# Reading a minibinder's interface with NPC2

The target was mammalian NPC intracellular cholesterol transporter 2 (NPC2).

Target sequence: MHKGQSYSVNVTFTSSTQSQSSKAVVHGIVMGVAIPFPIPEPDGCKSGISCPIEKDKTYSYLNKLPVKSEYPSIKLVVEWELKDDNDQRLFCWQIPVQIES

Starting binder: MITINFYDEEGNVLLSAPFEPISDEKYEELKREMLERVDEIDFDNPEDVIVLVEDSDGKRYFAFPSHPFNR

Predicted structure:
């Protein structure tokens, strides 16, 4: 991943629960430490999901991951969660990335 | 069912793969290896990069990306 670029994320998922809301929480895990990773829109209901979320329906989550120039050039793990009304995961994915110029 | 697509600004697909179900034990093993050895990953080799996923049922999956992140 290159500094100064924004990467697009599209997650298609089927929910096993009903929920009035959805909230994205993103962390960068560096040497076992989870550091908050800000994203432009943490509200999943403003990110392609028509809330309320219905059980057994498929939704498409769309967002961007900006890579700021002040970020260190390191390898880390990105953890991206989408959470329901009860703070339970609608999905969670983790991927190793390398930030570079 | 879950799928993840990850794109750069030029529209190149960096991640698009079907996910394979795995046991909770294997998921935790892969997660531990990923976190402990992230600095050893060859991001030019797609077989070195794995994605771990949990769906809304708590089912766990992994995939190899079809395209390296750092090309």
């Amino acid at each position: 991943m290159h500094k100064g670029q924004s990467y697009s994320v599209n997650v298609t998922f089927t929910s096993s629960t009903q929920s009035q809301s959805s909230k994205a929480v993103v962390h960068g895990i560096v040497m076992g430490v989870a550091i908050p990773f800000p994203i432009p829109e943490p509200d999943g209901c403003k990110s392609g999901i028509s809330c309320p979320i219905e059980k057994d329906k498929t939704y498409s989550y769309l967002n961007k991951l900006p890579v700021k120039s002040e970020y260190p050039s390191i390898k880390l793990v990105v953890e991206w969660e989408l959470k329901d009304d009860n703070d339970q995961r609608l999905f969670c994915w983790q991927i190793p990335v390398q930030i570079e110029s | 069912m879950i799928t993840i697509n990850f794109y750069d600004e030029e529209g190149n697909v960096l991640l698009s793969a079907p996910f394979e179900p795995i046991s909770d034990e294997k998921y935790e093993e892969l997660k531990r290896e990923m976190l402990e050895r992230v600095d050893e990953i060859d991001f030019d080799n797609p077989e070195d990069v794995i994605v771990l996923v949990e769906d809304s049922d708590g089912k766990r999956y992994f995939a190899f990306p079809s395209h390296p992140f750092n090309r």

All structures and changes in binding described here were predicted by computation, and none was checked by experiment.

## The first strand and the rim of the interface

The first variant put F6L/M34F/N70R into the starting design, the initial template. Binder F6 lay against target M1, Y7, V9, L65 and W93, helix residue M34 against target V77 and P96, and N70 contacted target M1 and Q98. What these mutations did to predicted binding was leave it about as it was, so the template stayed. L6 only grazed the target, and F34 and R70 found no lasting partners. New packing of binder L35 on target Q94 and P96 may have compensated.

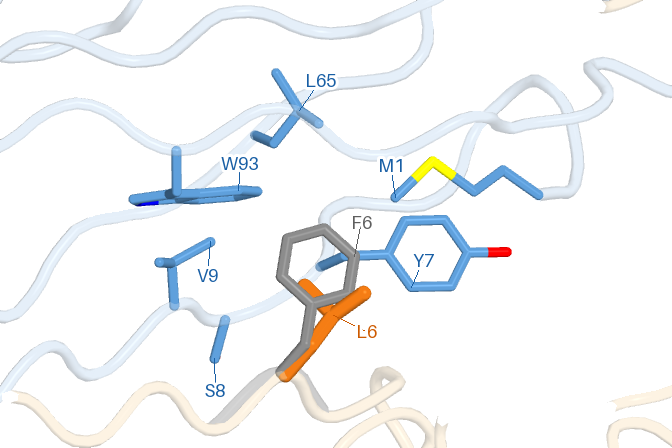
F6L near target M1, Y7, V9, L65 and W93, with the old side chain gray, the new one orange and target residues blue. The close-ups each come from a single predicted structure, whose polar contacts are dashed; the text follows the consensus of the predictions, so the two can differ.

E10D/P18V/I50L changed three binder loop residues. E10 and P18 had no regular target contact, and I50 only brushed target Q94, I95 and P96. The modelled hold was neither tighter nor looser, and the mutations were dropped. The replacements stayed just as remote, which probably explains why they mattered so little.

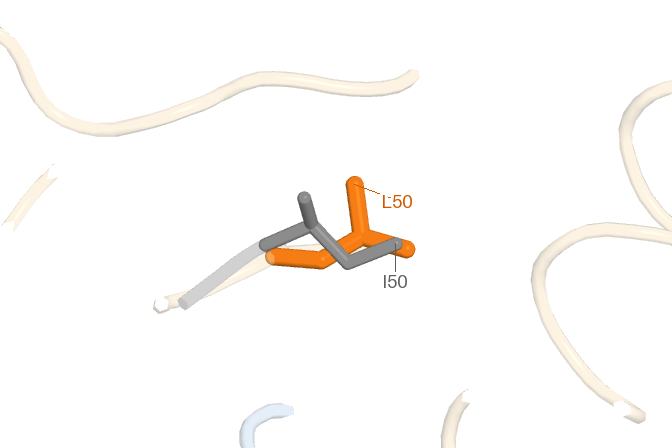
I50L, with no target residue near enough to draw.

In I50L/V53A, the same loop mutation accompanied one in the third strand, where V53 skimmed target C92 and W93. Predicted binding held, and the template was unchanged. A53 skimmed the same pair, suggesting that valine's extra methyl groups had contributed little here.

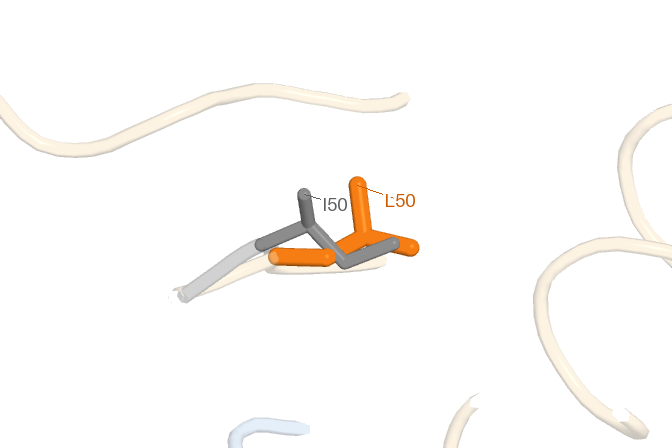
I50L, with no target residue within drawing distance.

Next came Y7F/L14M/R71Y. Binder Y7 paired its backbone with target S8 and packed against it, L14 rested on target Y7, and R71 grazed target H2. The variant was predicted to match the template and was not adopted. F7 kept both interactions, so the tyrosine hydroxyl appeared dispensable. M14 only brushed target Y7, and Y71 had no stable contact.

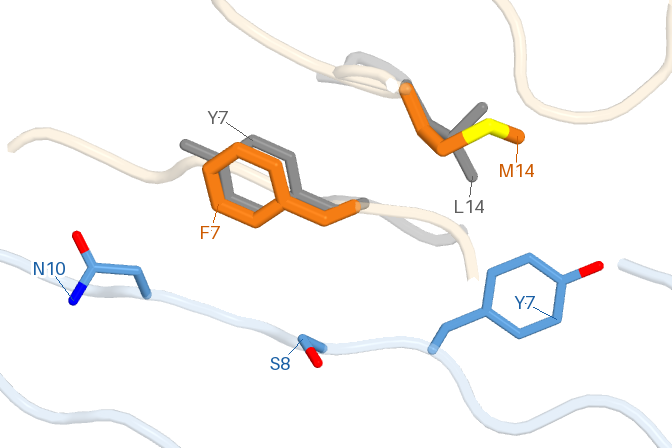
Y7F and L14M beside target Y7, S8 and N10.

## Around target Y7 and W93

I4G/E9F/E54Q altered three contact sites. Binder I4 packed on target V11 and W93. E9 lay against target Q5 and S6, hydrogen bonding to the S6 backbone, and E54 formed a salt bridge with target R89. The variant was predicted to bind far more tightly and became the template.

F9 spread its ring over target H2, Q5 and Y7, while Q54 hydrogen bonded to R89 and kept its backbone bond to target C92. G4 hardly touched anything, but binder L15 and F19 now reached target W93, and F6 reached target I95. Removing a side chain may have let other hydrophobic residues close around the tryptophan, although the gain cannot be assigned to any one mutation.

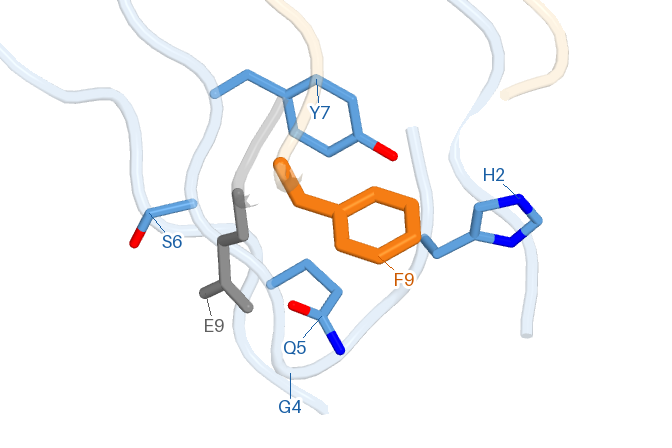
E9F beside target H2, Q5, S6 and Y7.

N5Q/D8M/F69W followed. Binder N5 paired its backbone with target N10, D8 leaned on target Y7, and F69 on target I95. What the trio did to computed binding was weaken it greatly, and it was discarded. M8 and W69 kept their partners, but Q5 lost the backbone bond, and binder F9 left target Q5 and Y7. The first strand and its loop had probably become less well seated.

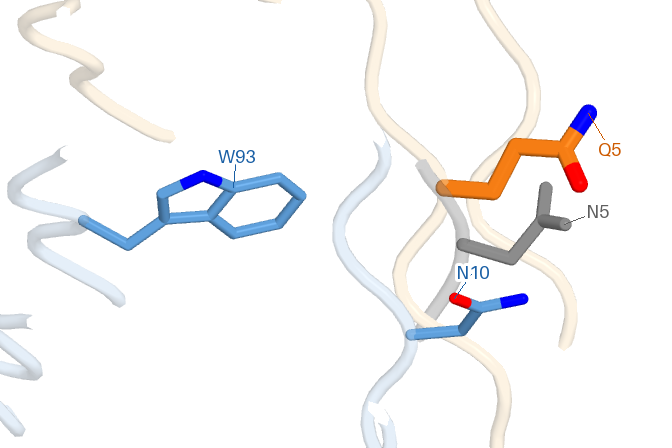
N5Q near target N10 and W93.

M1G/N70S shortened side chains at both ends of the binder. M1 made a backbone hydrogen bond with target T14, and N70 by now only grazed target H2 and E100. The modelled hold became tighter, and this variant took over as the template. G1 and S70 made the same contacts as their predecessors, so the contacts did not explain the gain.

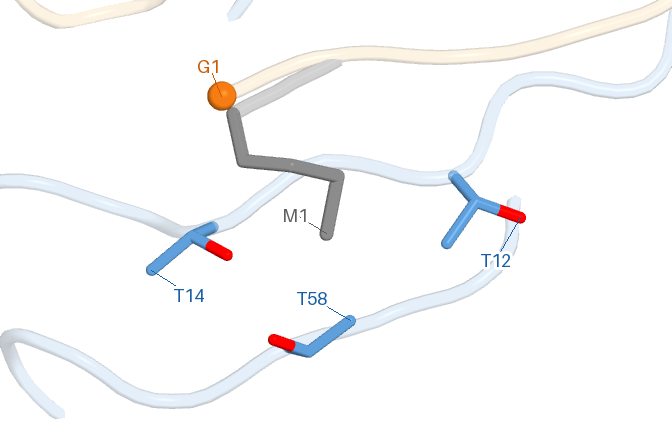
M1G near target T12, T14 and T58.

In G4A/L35I/D55N, binder G4 had sat loosely by target N10, V11 and W93, L35 had packed on target I29 and V77, and D55 had skimmed target R89 and L90. Predicted binding worsened sharply, so the template stayed. I35 kept its partners, and A4 and N55 touched little. However, binder L15 and F19 both lost target W93, hinting that even a methyl group at position 4 could obstruct that packing.

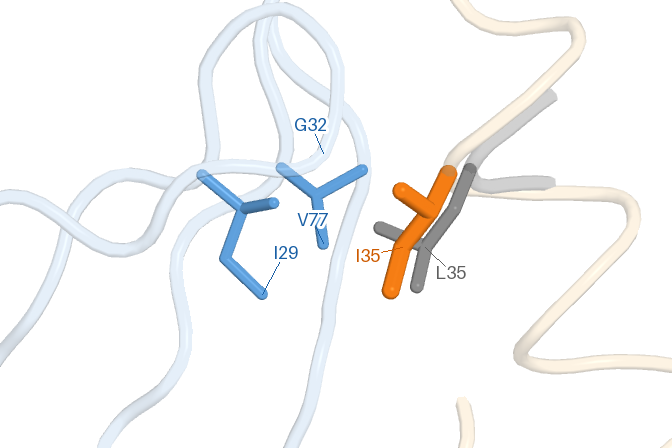
L35I beside target I29, G32 and V77.

F9I/F19M/R71K replaced binder F9, which covered target H2, Q5 and Y7; F19, which touched target W93; and R71, whose backbone bonded to target Y7. The template was predicted to be much the better binder and was kept. M19 still reached W93, but I9 retained only Q5 and K71 made no consistent contact. A short, branched side chain probably could not cover the same area as a flat ring.

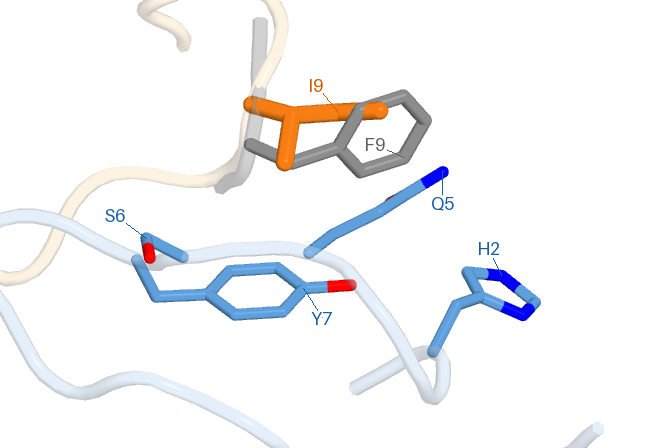
F9I beside target H2, Q5, S6 and Y7.

F9E/Q54E/F69L restored two starting glutamates and changed the residue lying on target I95. Binder F9 had spanned target H2, Q5 and Y7, and Q54 had hydrogen bonded to target R89. The variant was expected to bind less tightly and was set aside. E9 bonded to target S6 but lost H2 and Y7, E54 regained its salt bridge, and L69 only brushed I95. The recovered polar bonds apparently did not repay the lost aromatic packing.

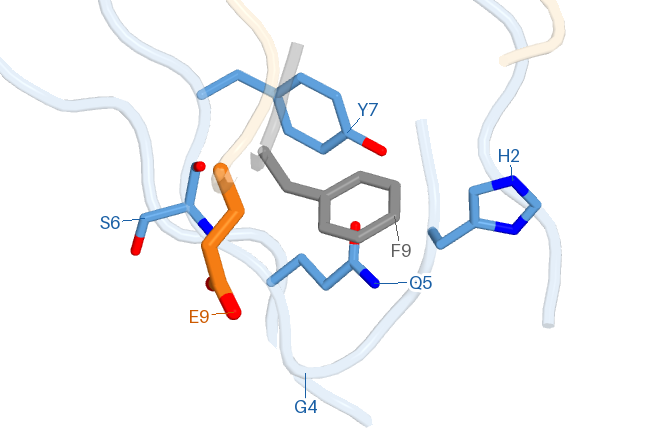
F9E beside target H2, Q5, S6 and Y7.

F6L/M34F revisited two earlier mutations. In this template, binder F6 packed on target Y7, S8 and I95, and M34 on target V77 and P96. What the pair did to predicted binding was weaken it, and neither was retained. L6 kept I95 but traded Y7 and S8 for target V9, F34 again found no partner, and binder L15 lost target W93. The earlier tolerance may have depended on the different packing then, or on the accompanying N70R.

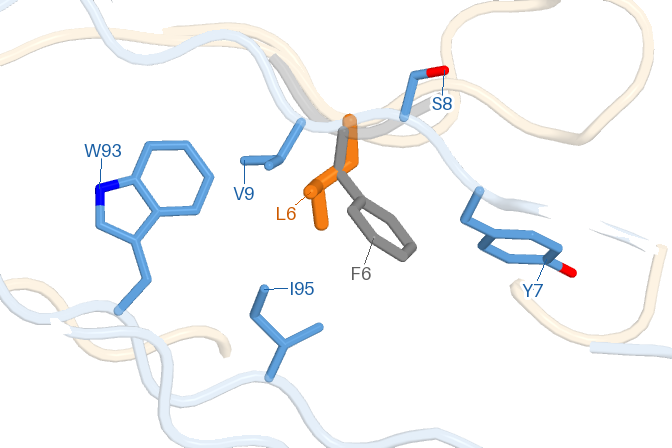
F6L near target Y7, S8, V9, W93 and I95.

I2V/G4I/F9D altered the first strand and its loop. Binder I2 nestled against target V11, F13 and F91, G4 made only glancing contacts, and F9 lay across target H2, Q5 and Y7. The modelled hold was far looser, and the template stood. V2 and D9 scarcely reached the target. I4 regained target V11 and W93, but binder L15 and F19 lost W93 and F6 lost target I95, so isoleucine may have displaced more useful packing than it supplied.

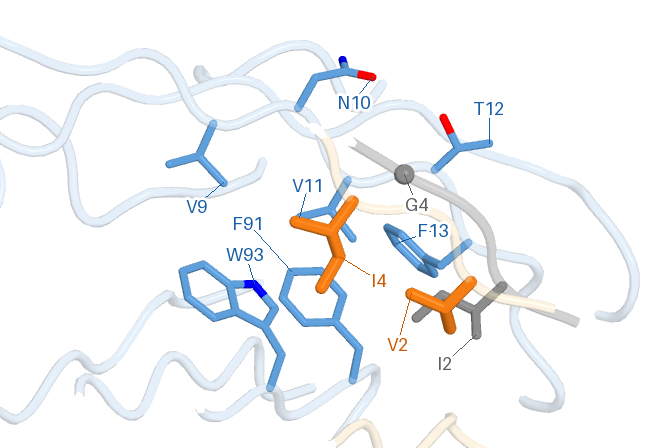
I2V and G4I near target V11, F13, F91 and W93.

## The strand pairings and the helix

F9M/L35F/S56Q changed binder F9 on target H2, Q5 and Y7, L35 on target I29 and V77, and S56, which hydrogen bonded to target T14, S16 and L90. Predicted binding worsened greatly, and the variant was dropped. F35 added target Q94, and Q56 reached target S15 and T17 while losing the T14 bond. M9 kept only Q5. Loss of the ring at position 9 was again a plausible cause, though the larger residues elsewhere may also have fitted poorly.

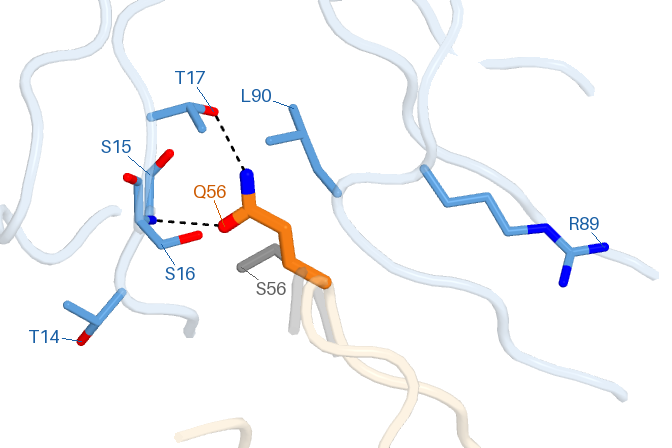
S56Q among target T14, S15, S16, T17 and L90.

N5Y/V51Q involved two strands: binder N5 paired with target N10, and V51 packed on target I95. The template was predicted to remain by far the better binder and was retained. Y5 kept the backbone bond, while Q51 left I95 to pack against and hydrogen bond to target W93. Binder F6 also lost I95, suggesting that a polar amide suited this hydrophobic spot poorly.

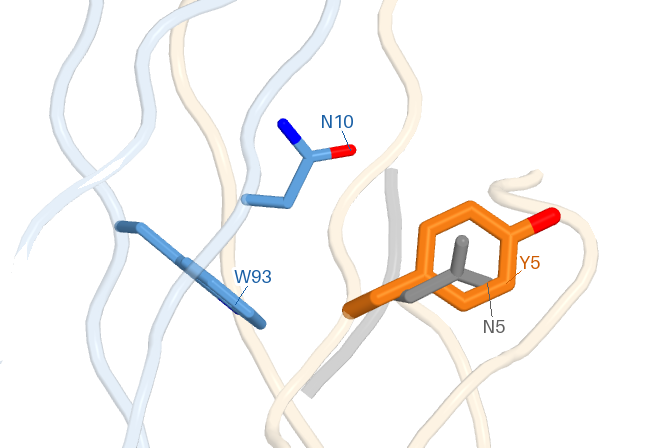
N5Y near target N10 and W93.

G4Q/F6Y enlarged binder G4, which hardly touched target V11 and W93, and added a hydroxyl to F6, which lay on target Y7, S8 and I95. The variant was expected to bind much less tightly and was not kept. Q4 packed on V11 and W93, and Y6 moved to target V9 and W93. Binder L15 lost W93 and G1 lost its bond to target T14, consistent with crowding along the first strand.

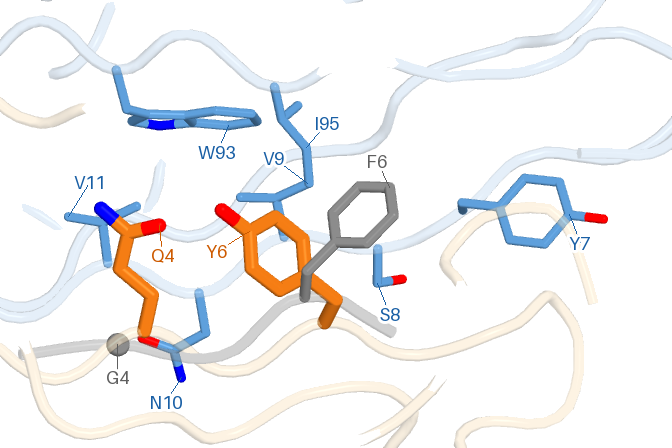
F6Y and G4Q near target Y7, V9, V11, W93 and I95.

In L35M/Q54Y/F69Y, binder L35 had contacted target I29 and V77, Q54 had bonded to target R89, and F69 had rested on target I95. What these mutations did to computed binding was weaken it markedly, leaving the template in place. M35 kept its partners, Y54 packed on R89 without the hydrogen bond, and Y69 left I95 for target P96 and V97. Either tyrosine may have given up a better interaction than it gained.

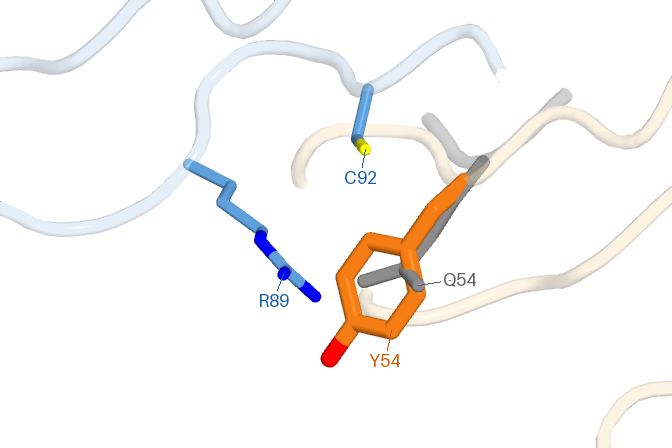
Q54Y beside target R89 and C92.

F19M/L35R/F69H changed three hydrophobic binder residues: F19 on target W93, L35 on target I29 and V77, and F69 on target I95. The modelled hold was much looser, and the variant was discarded. M19 kept W93, while R35 kept its packing and added a salt bridge to target E79 and a hydrogen bond to target Q94. H69 had no lasting contact. The new bonds perhaps failed to offset both the loss at I95 and the cost of placing a charge on a hydrophobic patch.

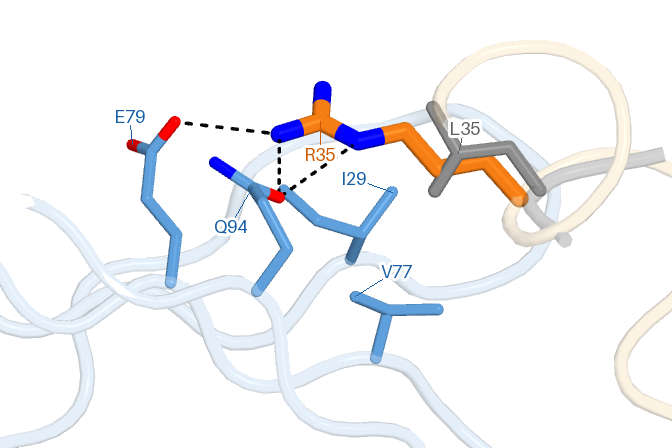
L35R among target I29, V77, E79 and Q94.

Y7P/V49I replaced binder Y7, which paired with target S8 and packed on S8 and N10, and V49, which touched target P96. Predicted binding worsened steeply, so the template stayed. I49 kept P96, but P7 lost the backbone bond and shifted onto target Y7, which binder F6 and D8 left. Proline lacks a backbone NH and fits strands poorly, making it the likelier cause.

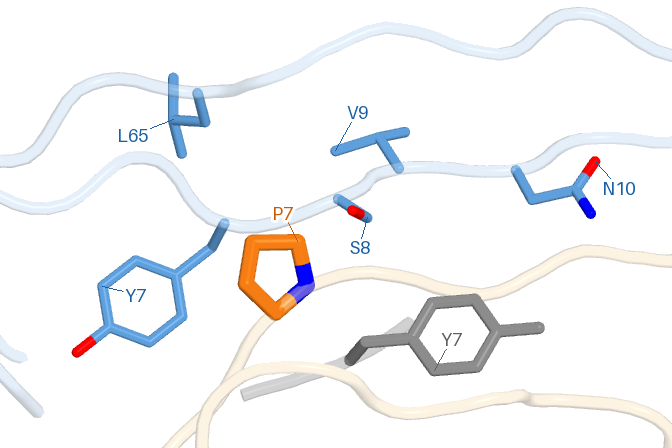
Y7P near target Y7, S8, V9 and N10.

G4I/V51I enlarged binder G4, loosely beside target V11 and W93, and V51, on target I95. The template was predicted to bind far better and was kept. I51 stayed on I95, and I4 packed on V11 and W93, but binder L15 and F19 again lost W93. Every replacement of G4 had coincided with L15 losing that contact, supporting the idea that this position needed space, although none was tested alone.

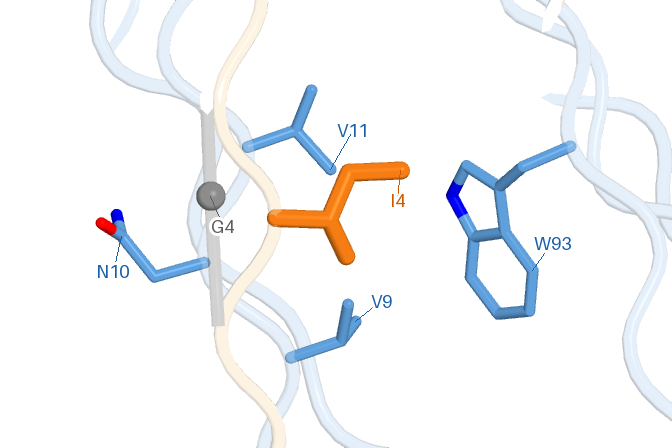
G4I beside target V9, N10, V11 and W93.

## The whole interface

The best design carried M1G/I4G/E9F/E54Q/N70S. It had a confidently modelled interface and was predicted to bind far better than the start.

Final binder: GITGNFYDFEGNVLLSAPFEPISDEKYEELKREMLERVDEIDFDNPEDVIVLVQDSDGKRYFAFPSHPFSR

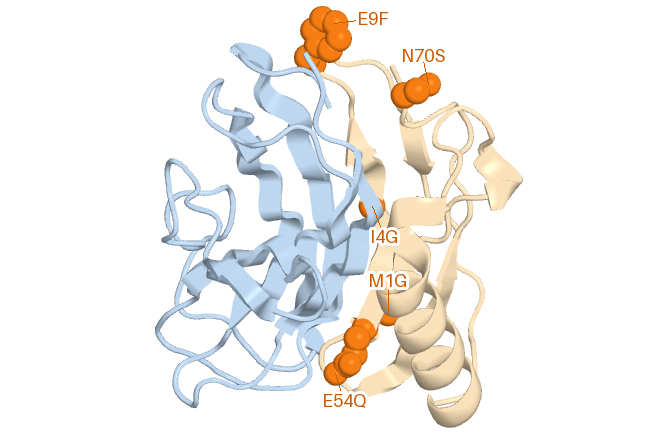
The final complex, with the target pale blue, the binder pale orange and side chains differing from the start as orange spheres.

The predictions favored a binder that paired with two target strands. Binder positions 1, 3, 5 and 7 made backbone bonds to target T14, T12, N10 and S8, while positions 52, 54 and 56 paired with target Q94, C92 and L90. Neutral Q54 at target R89 and small S56 at target S16 accompanied the best results.

They also favored closely fitted hydrophobic side chains. Binder I2 met target V11, F13 and F91, and F9 covered target H2, Q5 and Y7. Glycine at position 4 appeared to let L15 and F19 reach target W93, while binder F6, V51 and F69 surrounded target I95. Binder M34, L35 and V38 covered the patch around target V77, with I41, F43 and V49 on target P96.

Because mutations always came in groups, individual preferences remained inferences. The predictions argued against any side chain at position 4, non-aromatic residues at 9, proline in the first strand, and polar replacements facing target I95. They gave no support for sacrificing that packing to gain a salt bridge or an extra hydrogen bond.